Biochemist: What surface does the binder cover on the nucleoid-associated protein BARAN1_0448, from Candidatus Bipolaricaulota?

The target sequence is: MGASDLRNLMKEAQRLQAEVAENQKKLAAAEVEATAGGGVVKAVVTGHGDLLRVEISPEVARPEDVDLLADLIVAAVREAQAKAKELAHQTMAPLARLLPPGFGP

The starting binder is: SSSSSSAEKLEELLSIYLAGVIFKVYVKQNPDAKPDLSPENSMMSKFKKLEETEDDEEAEELIEEIQEDYEKMSEEFKKLQ

Folding the sequences together gives this model.
Amino acid sequence: MGASDLRNLMKEAQRLQAEVAENQKKLAAAEVEATAGGGVVKAVVTGHGDLLRVEISPEVARPEDVDLLADLIVAAVREAQAKAKELAHQTMAPLARLLPPGFGP
Amino acid sequence: SSSSSSAEKLEELLSIYLAGVIFKVYVKQNPDAKPDLSPENSMMSKFKKLEETEDDEEAEELIEEIQEDYEKMSEEFKKLQ
Repeated sequence: MGASDLRNLMKEAQRLQAEVAENQKKLAAAEVEATAGGGVVKAVVTGHGDLLRVEISPEVARPEDVDLLADLIVAAVREAQAKAKELAHQTMAPLARLLPPGFGP
Repeated sequence: SSSSSSAEKLEELLSIYLAGVIFKVYVKQNPDAKPDLSPENSMMSKFKKLEETEDDEEAEELIEEIQEDYEKMSEEFKKLQ
């Protein structure tokens, strides 16, 4: 294995590392949303699944609806996070083909 | 496999390097997991030495050590999944 082969390997490795970093930056900047209750609750998360905001319709913000509202918030957040996880997998998919067996998603 | 060409070994090393990069991404995203980072740190240090080495015998020793570090890192990665 020659020195120029290893140097070329390390150049490609550095390029891939930069691509991972850029994809992570894209995910942090992305917004992914989901709703529950036919749209009365909306959750928005980043591509990393970090919760940014919850939007609640006044029609479910009554005292008698508090248990329902809590359930809808959980449902909306979990669905938004699932979508964010899918977006992250799709964003990283081209690089995943280069990973060793059993090390990827 | 036990017998590999230079091209296959280079491809394996590239895959291992990328796995180290991905390991650090997962660690950052999973602060509660607390895996042992020393295999990945050791592996990456050896990749740096490998890039600087002109001696074929030293390079082969580093490659074997990288593969050993990778196996330990792979076990730690299971804690992140």

Structural biologist: A largely hydrophobic one, running along the target's N-terminal helix and across to its C-terminal helix and tail. The binder's first helix makes most of the contacts, helped by the other two. All structures and binding effects here are computed, not measured.

Biochemist: The first trial is S6Y, in helix 1, where serine only grazes the target's M1. What happens?

Structural biologist: Predicted binding is weaker. The tyrosine rests against M1, but that added contact does not explain the loss.

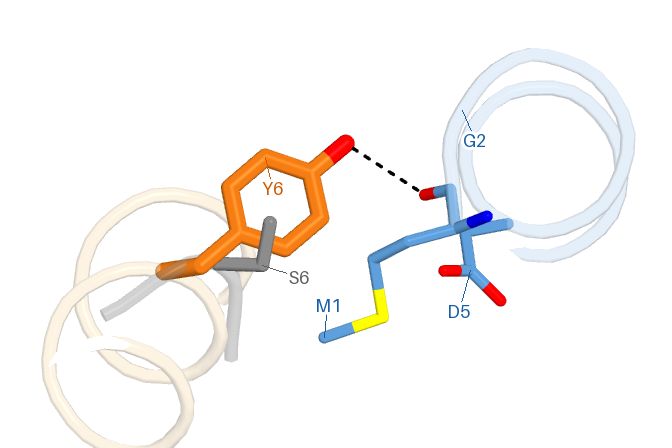
S6Y near target M1, G2 and D5, with the old side chain gray, the new one orange and target residues blue. Dashes in these pictures mark polar contacts in a single prediction; a bond that most other predictions lack is treated as absent in the text.

Biochemist: And I16V with F23Y? In helix 1, I16 has no consistent target contact, while F23 brushes target F103.

Structural biologist: The pair is predicted to be severely damaging, leaving no reliable binding arrangement. Either substitution might disturb the binder's own packing.

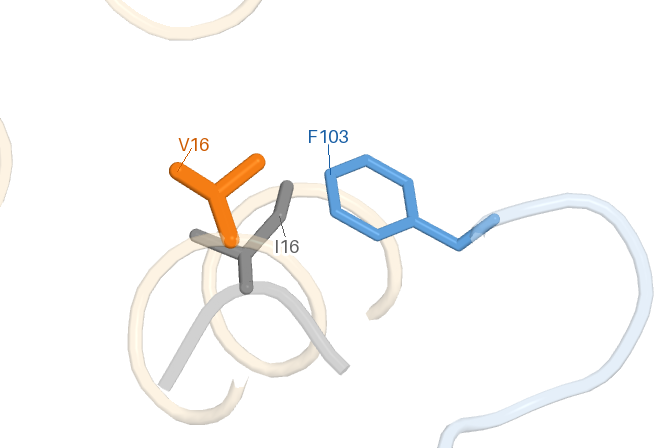
I16V with target F103.

Biochemist: What about L50F, in helix 2? The leucine touches target L6.

Structural biologist: It is predicted to be tolerated, and the current lead stays. The ring also reaches target L9 and M10, and binder E51 hydrogen-bonds to target Q14. However, binder L13 loses target M1 and binder Y17 loses target M10, so gains and losses may cancel.

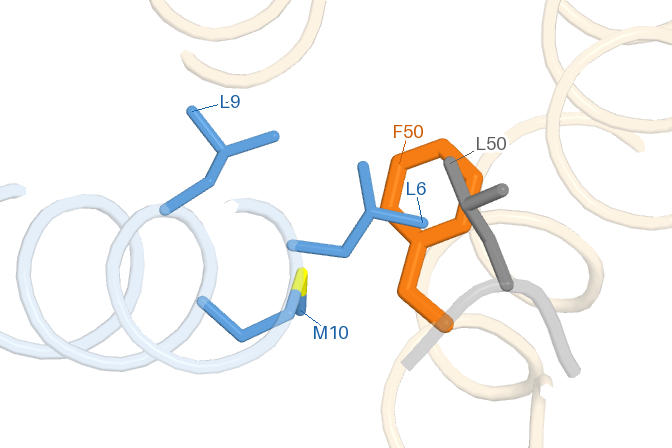
L50F with target L6, L9 and M10.

Biochemist: Next come Q29F and I63L. Q29, in helix 1, hydrogen-bonds to target Q24 and H48; I63, in helix 3, contacts target M1.

Structural biologist: This is expected to be a much weaker binder. F29 meets target H48 and A88 but cannot make those hydrogen bonds, and L63 largely loses M1. Either loss could be responsible.

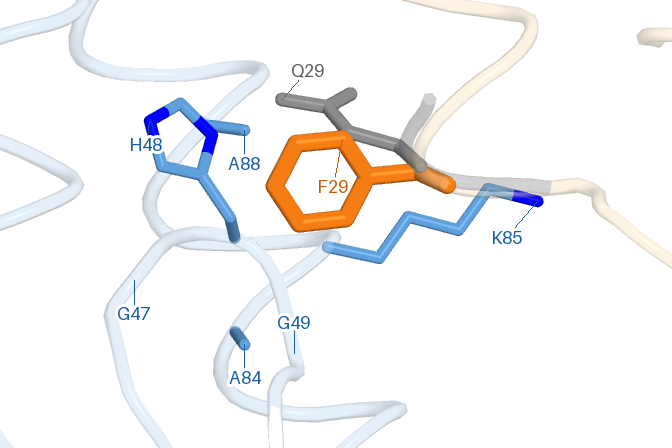
Q29F near target H48 and A88, with the old binder laid onto the new pose.

Biochemist: What of A19W with F47Y? A19, in helix 1, sits against target P100 and F103, and F47, in helix 2, against target M10.

Structural biologist: The design is far less likely to bind, by the model, and has no dependable placement. Tryptophan may crowd the target's tail, though the tyrosine's hydroxyl could also be at fault.

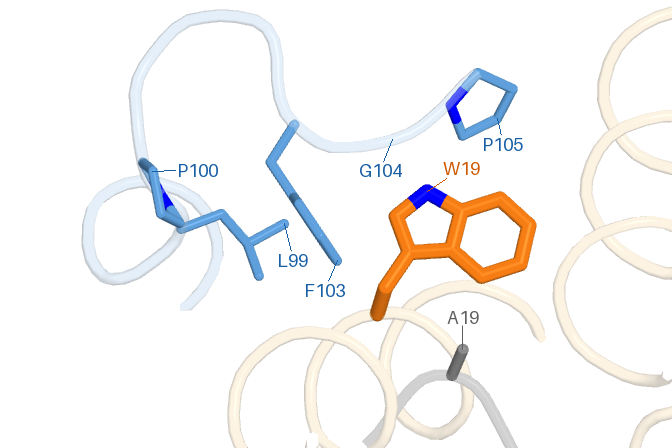
A19W with target L99, P100 and F103.

Biochemist: And E51Y alone? This helix 2 glutamate lies against target M10.

Structural biologist: It is expected to hurt badly. Tyrosine keeps M10 and adds target R7, but binder L13 and I63 both lose target M1. The bulky ring may displace the target's N-terminal end.

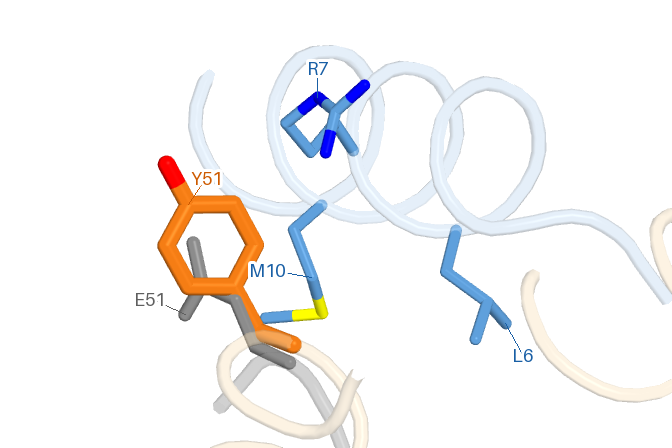
E51Y with target L6, R7 and M10.

Biochemist: How does L18W fare? The leucine, in helix 1, touches target L98 and L99.

Structural biologist: Predicted binding is much weaker, and no convincing complex emerges. Tryptophan is probably too large for the space beside those leucines.

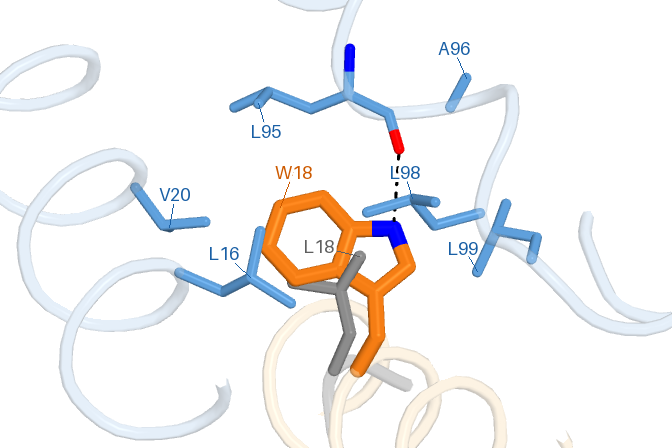
L18W with target L16, V20, L95, L98 and L99.

Biochemist: Then V21S with M73R? V21, in helix 1, contacts target Q17 and V20; M73, in helix 3, contacts target F103.

Structural biologist: Together they are predicted to be very damaging, with the binder's position left uncertain. Both put polar groups at hydrophobic contacts, a plausible cause, though their effects cannot be separated.

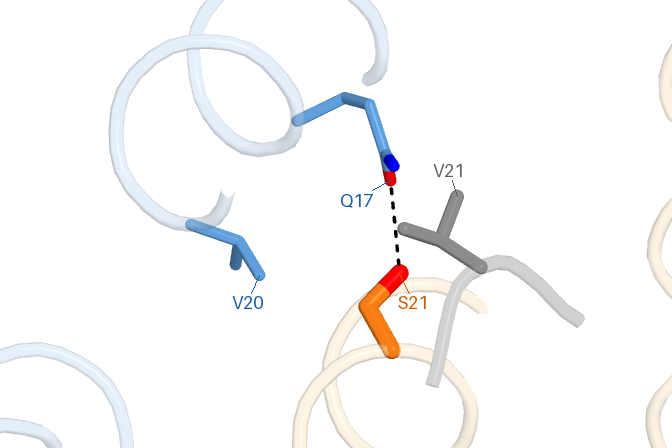
V21S with target Q17 and V20.

Biochemist: What about L18F with Q81N? L18 meets target L98 and L99, while the terminal Q81 skims target G102 and G104.

Structural biologist: Predicted binding is about the same, so neither is kept. F18 additionally reaches target L16, V20 and L95, and N81 makes no lasting contact. Binder F77 gains target G104 and P105, but binder I22 loses target V20. Phenylalanine seems to fit where tryptophan does not.

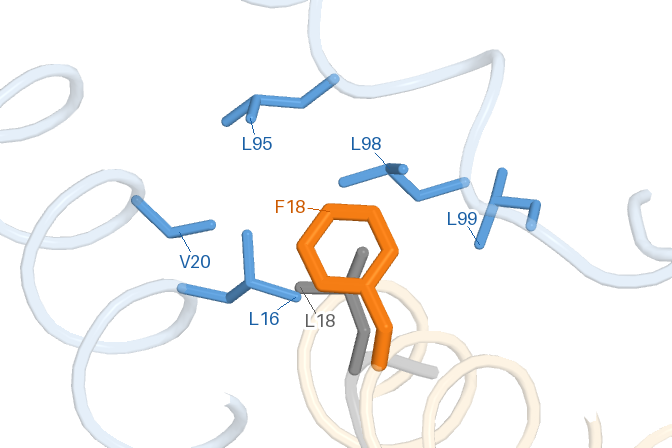
L18F with target L16, V20, L95, L98 and L99.

Biochemist: And Q29R with E51G? Again, Q29 hydrogen-bonds to target Q24 and H48, and E51 touches target M10.

Structural biologist: This is expected to be a stronger binder, and it becomes the current lead with both substitutions. R29 lies against H48 without the old hydrogen bonds, G51 hardly reaches the target, and binder L13 loses target M1. Arginine's positive charge may suit nearby target D50, and glycine may relieve crowding, but neither can be credited alone.

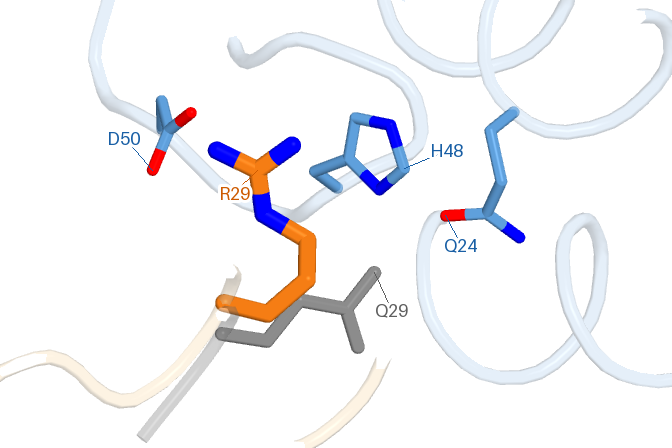
Q29R with target Q24, H48 and D50.

Biochemist: On that lead, what do L18A and E54G do? L18 now touches target L95, L98 and L99, and E54, in a loop, touches target A3.

Structural biologist: They are expected to hurt. Both small residues retain only faint contact. Binder I22 trades target V20 for L95, binder L14 loses target L16, and binder S15 loses target P100. Alanine probably underfills the leucine patch, although the glycine may contribute.

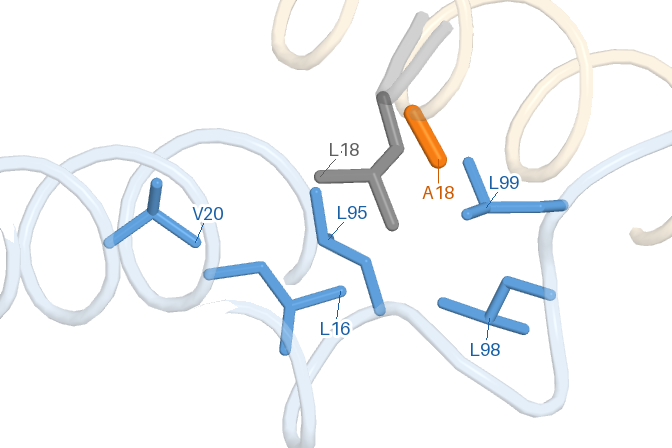
L18A with target L16, V20, L95, L98 and L99.

Biochemist: And S74A, in helix 3, where serine contacts target F103?

Structural biologist: The design is about as likely to bind, by the model, and the current lead stands. Alanine keeps that contact, suggesting the hydroxyl matters little.

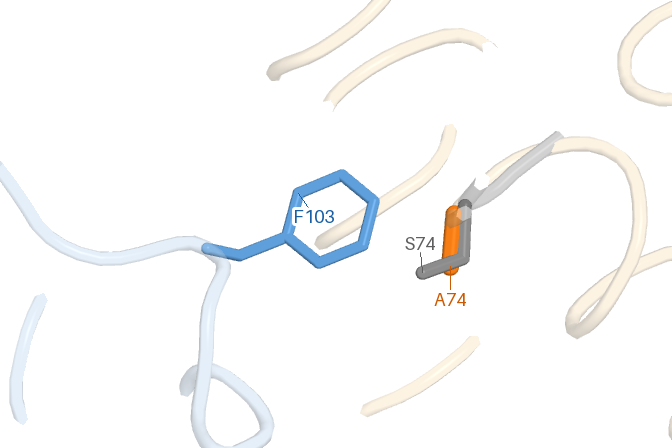
S74A with target F103.

Biochemist: What of K9W with D56F? K9, in helix 1, leans on target M1, which D56, in helix 3, only brushes.

Structural biologist: Predicted binding is far weaker. Both rings contact M1, yet binder S15, Y17 and L18 lose target P100, M10 and L95, respectively. Added bulk at this end may shift the wider interface.

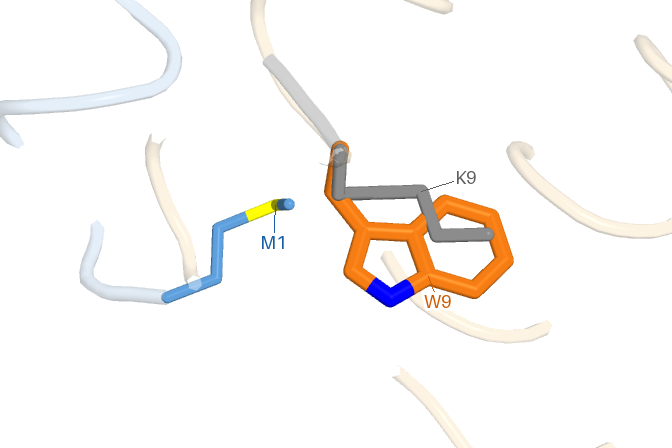
K9W with target M1.

Biochemist: How about I22F, in helix 1? The isoleucine touches target V20 and L99.

Structural biologist: It is predicted to be advantageous and joins the current lead. The ring keeps both contacts and adds target M92, L95 and A96, apparently filling a hydrophobic pocket between the target's helices. Binder F77 and Q81 also gain contact with the tail's tip. Together these seem to outweigh losses elsewhere, including binder S15's hydrogen bond to the backbone of target L98.

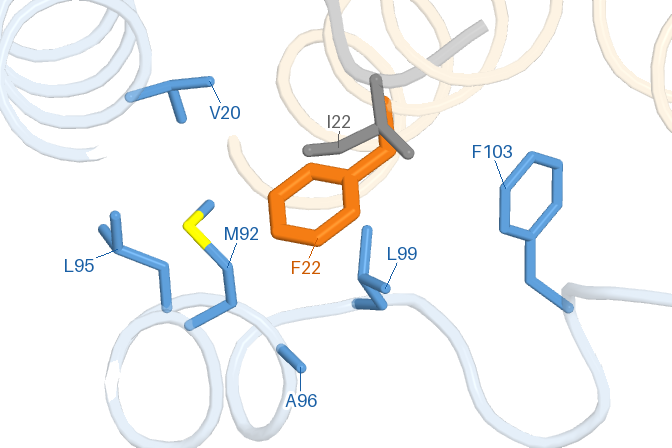
I22F with target V20, M92, L95, A96 and L99.

Biochemist: And A19E, at the alanine facing target P100 and F103?

Structural biologist: That is expected to be a far weaker binder, with no trustworthy pose. A larger, charged side chain probably fits poorly against those nonpolar rings.

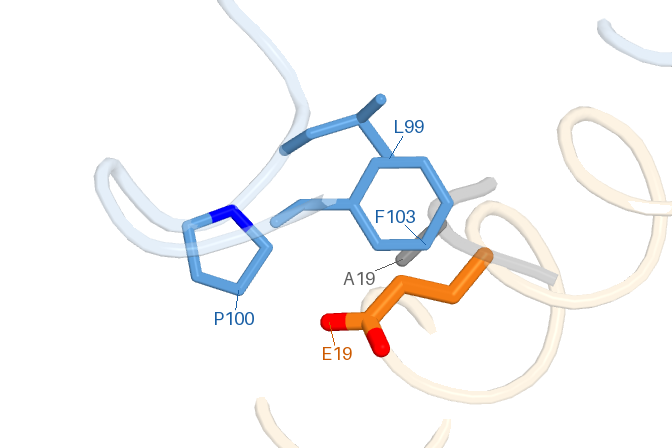
A19E with target L99, P100 and F103.

Biochemist: What does F22M do? The phenylalanine contacts target V20, M92, L95, A96 and L99.

Structural biologist: By the model, it is less likely to bind than the current lead. Methionine reaches target F103 but gives up L95 and A96. Binder S15 regains its hydrogen bond, while binder F77 loses target G104 and P105. The flexible chain probably fills the pocket less well.

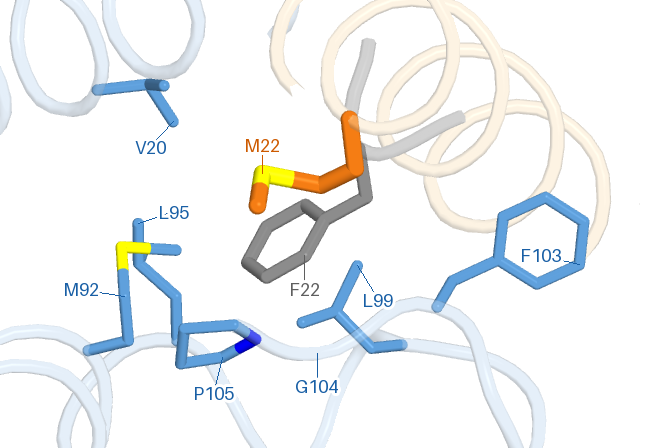
F22M with target V20, M92, L95, L99 and F103.

Biochemist: And F22V, replacing that same ring in the pocket?

Structural biologist: It is expected to hurt. Valine retains only target L99 and seems too short to span the pocket. Again, binder S15's hydrogen bond returns and binder F77 loses target G104 and P105.

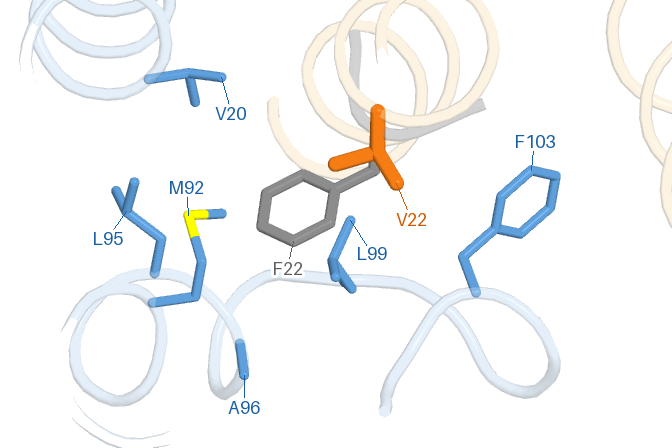
F22V with target V20, M92, L95, A96 and L99.

Biochemist: Which design is best overall?

Structural biologist: The one carrying I22F, Q29R and E51G. Its predicted binding is much stronger than the starting design's, and its confidently modelled interface includes a salt bridge from binder R29 to target D50.

Its sequence is: SSSSSSAEKLEELLSIYLAGVFFKVYVKRNPDAKPDLSPENSMMSKFKKLGETEDDEEAEELIEEIQEDYEKMSEEFKKLQ

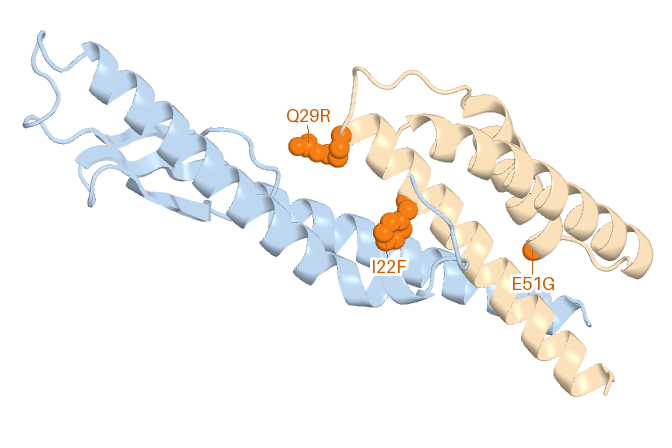
The final complex, with the target pale blue, the binder pale orange and the changed side chains as orange spheres.

Biochemist: So what does this target want from a binder?

Structural biologist: The predictions favor a hydrophobic face on helix 1: phenylalanine at 22 for the pocket, leucine or phenylalanine at 18, and small, nonpolar alanine at 19. Binder L10, L14, Y17 and V21 cover the target's N-terminal helix, and binder Y70, M73 and F77 meet target F103, though none is tested alone. Arginine at 29 and glycine at 51 are favored as a pair.

They argue against tryptophan at binder position 18, glutamate at 19, smaller side chains at 22, tyrosine at 51, and added aromatic bulk around target M1.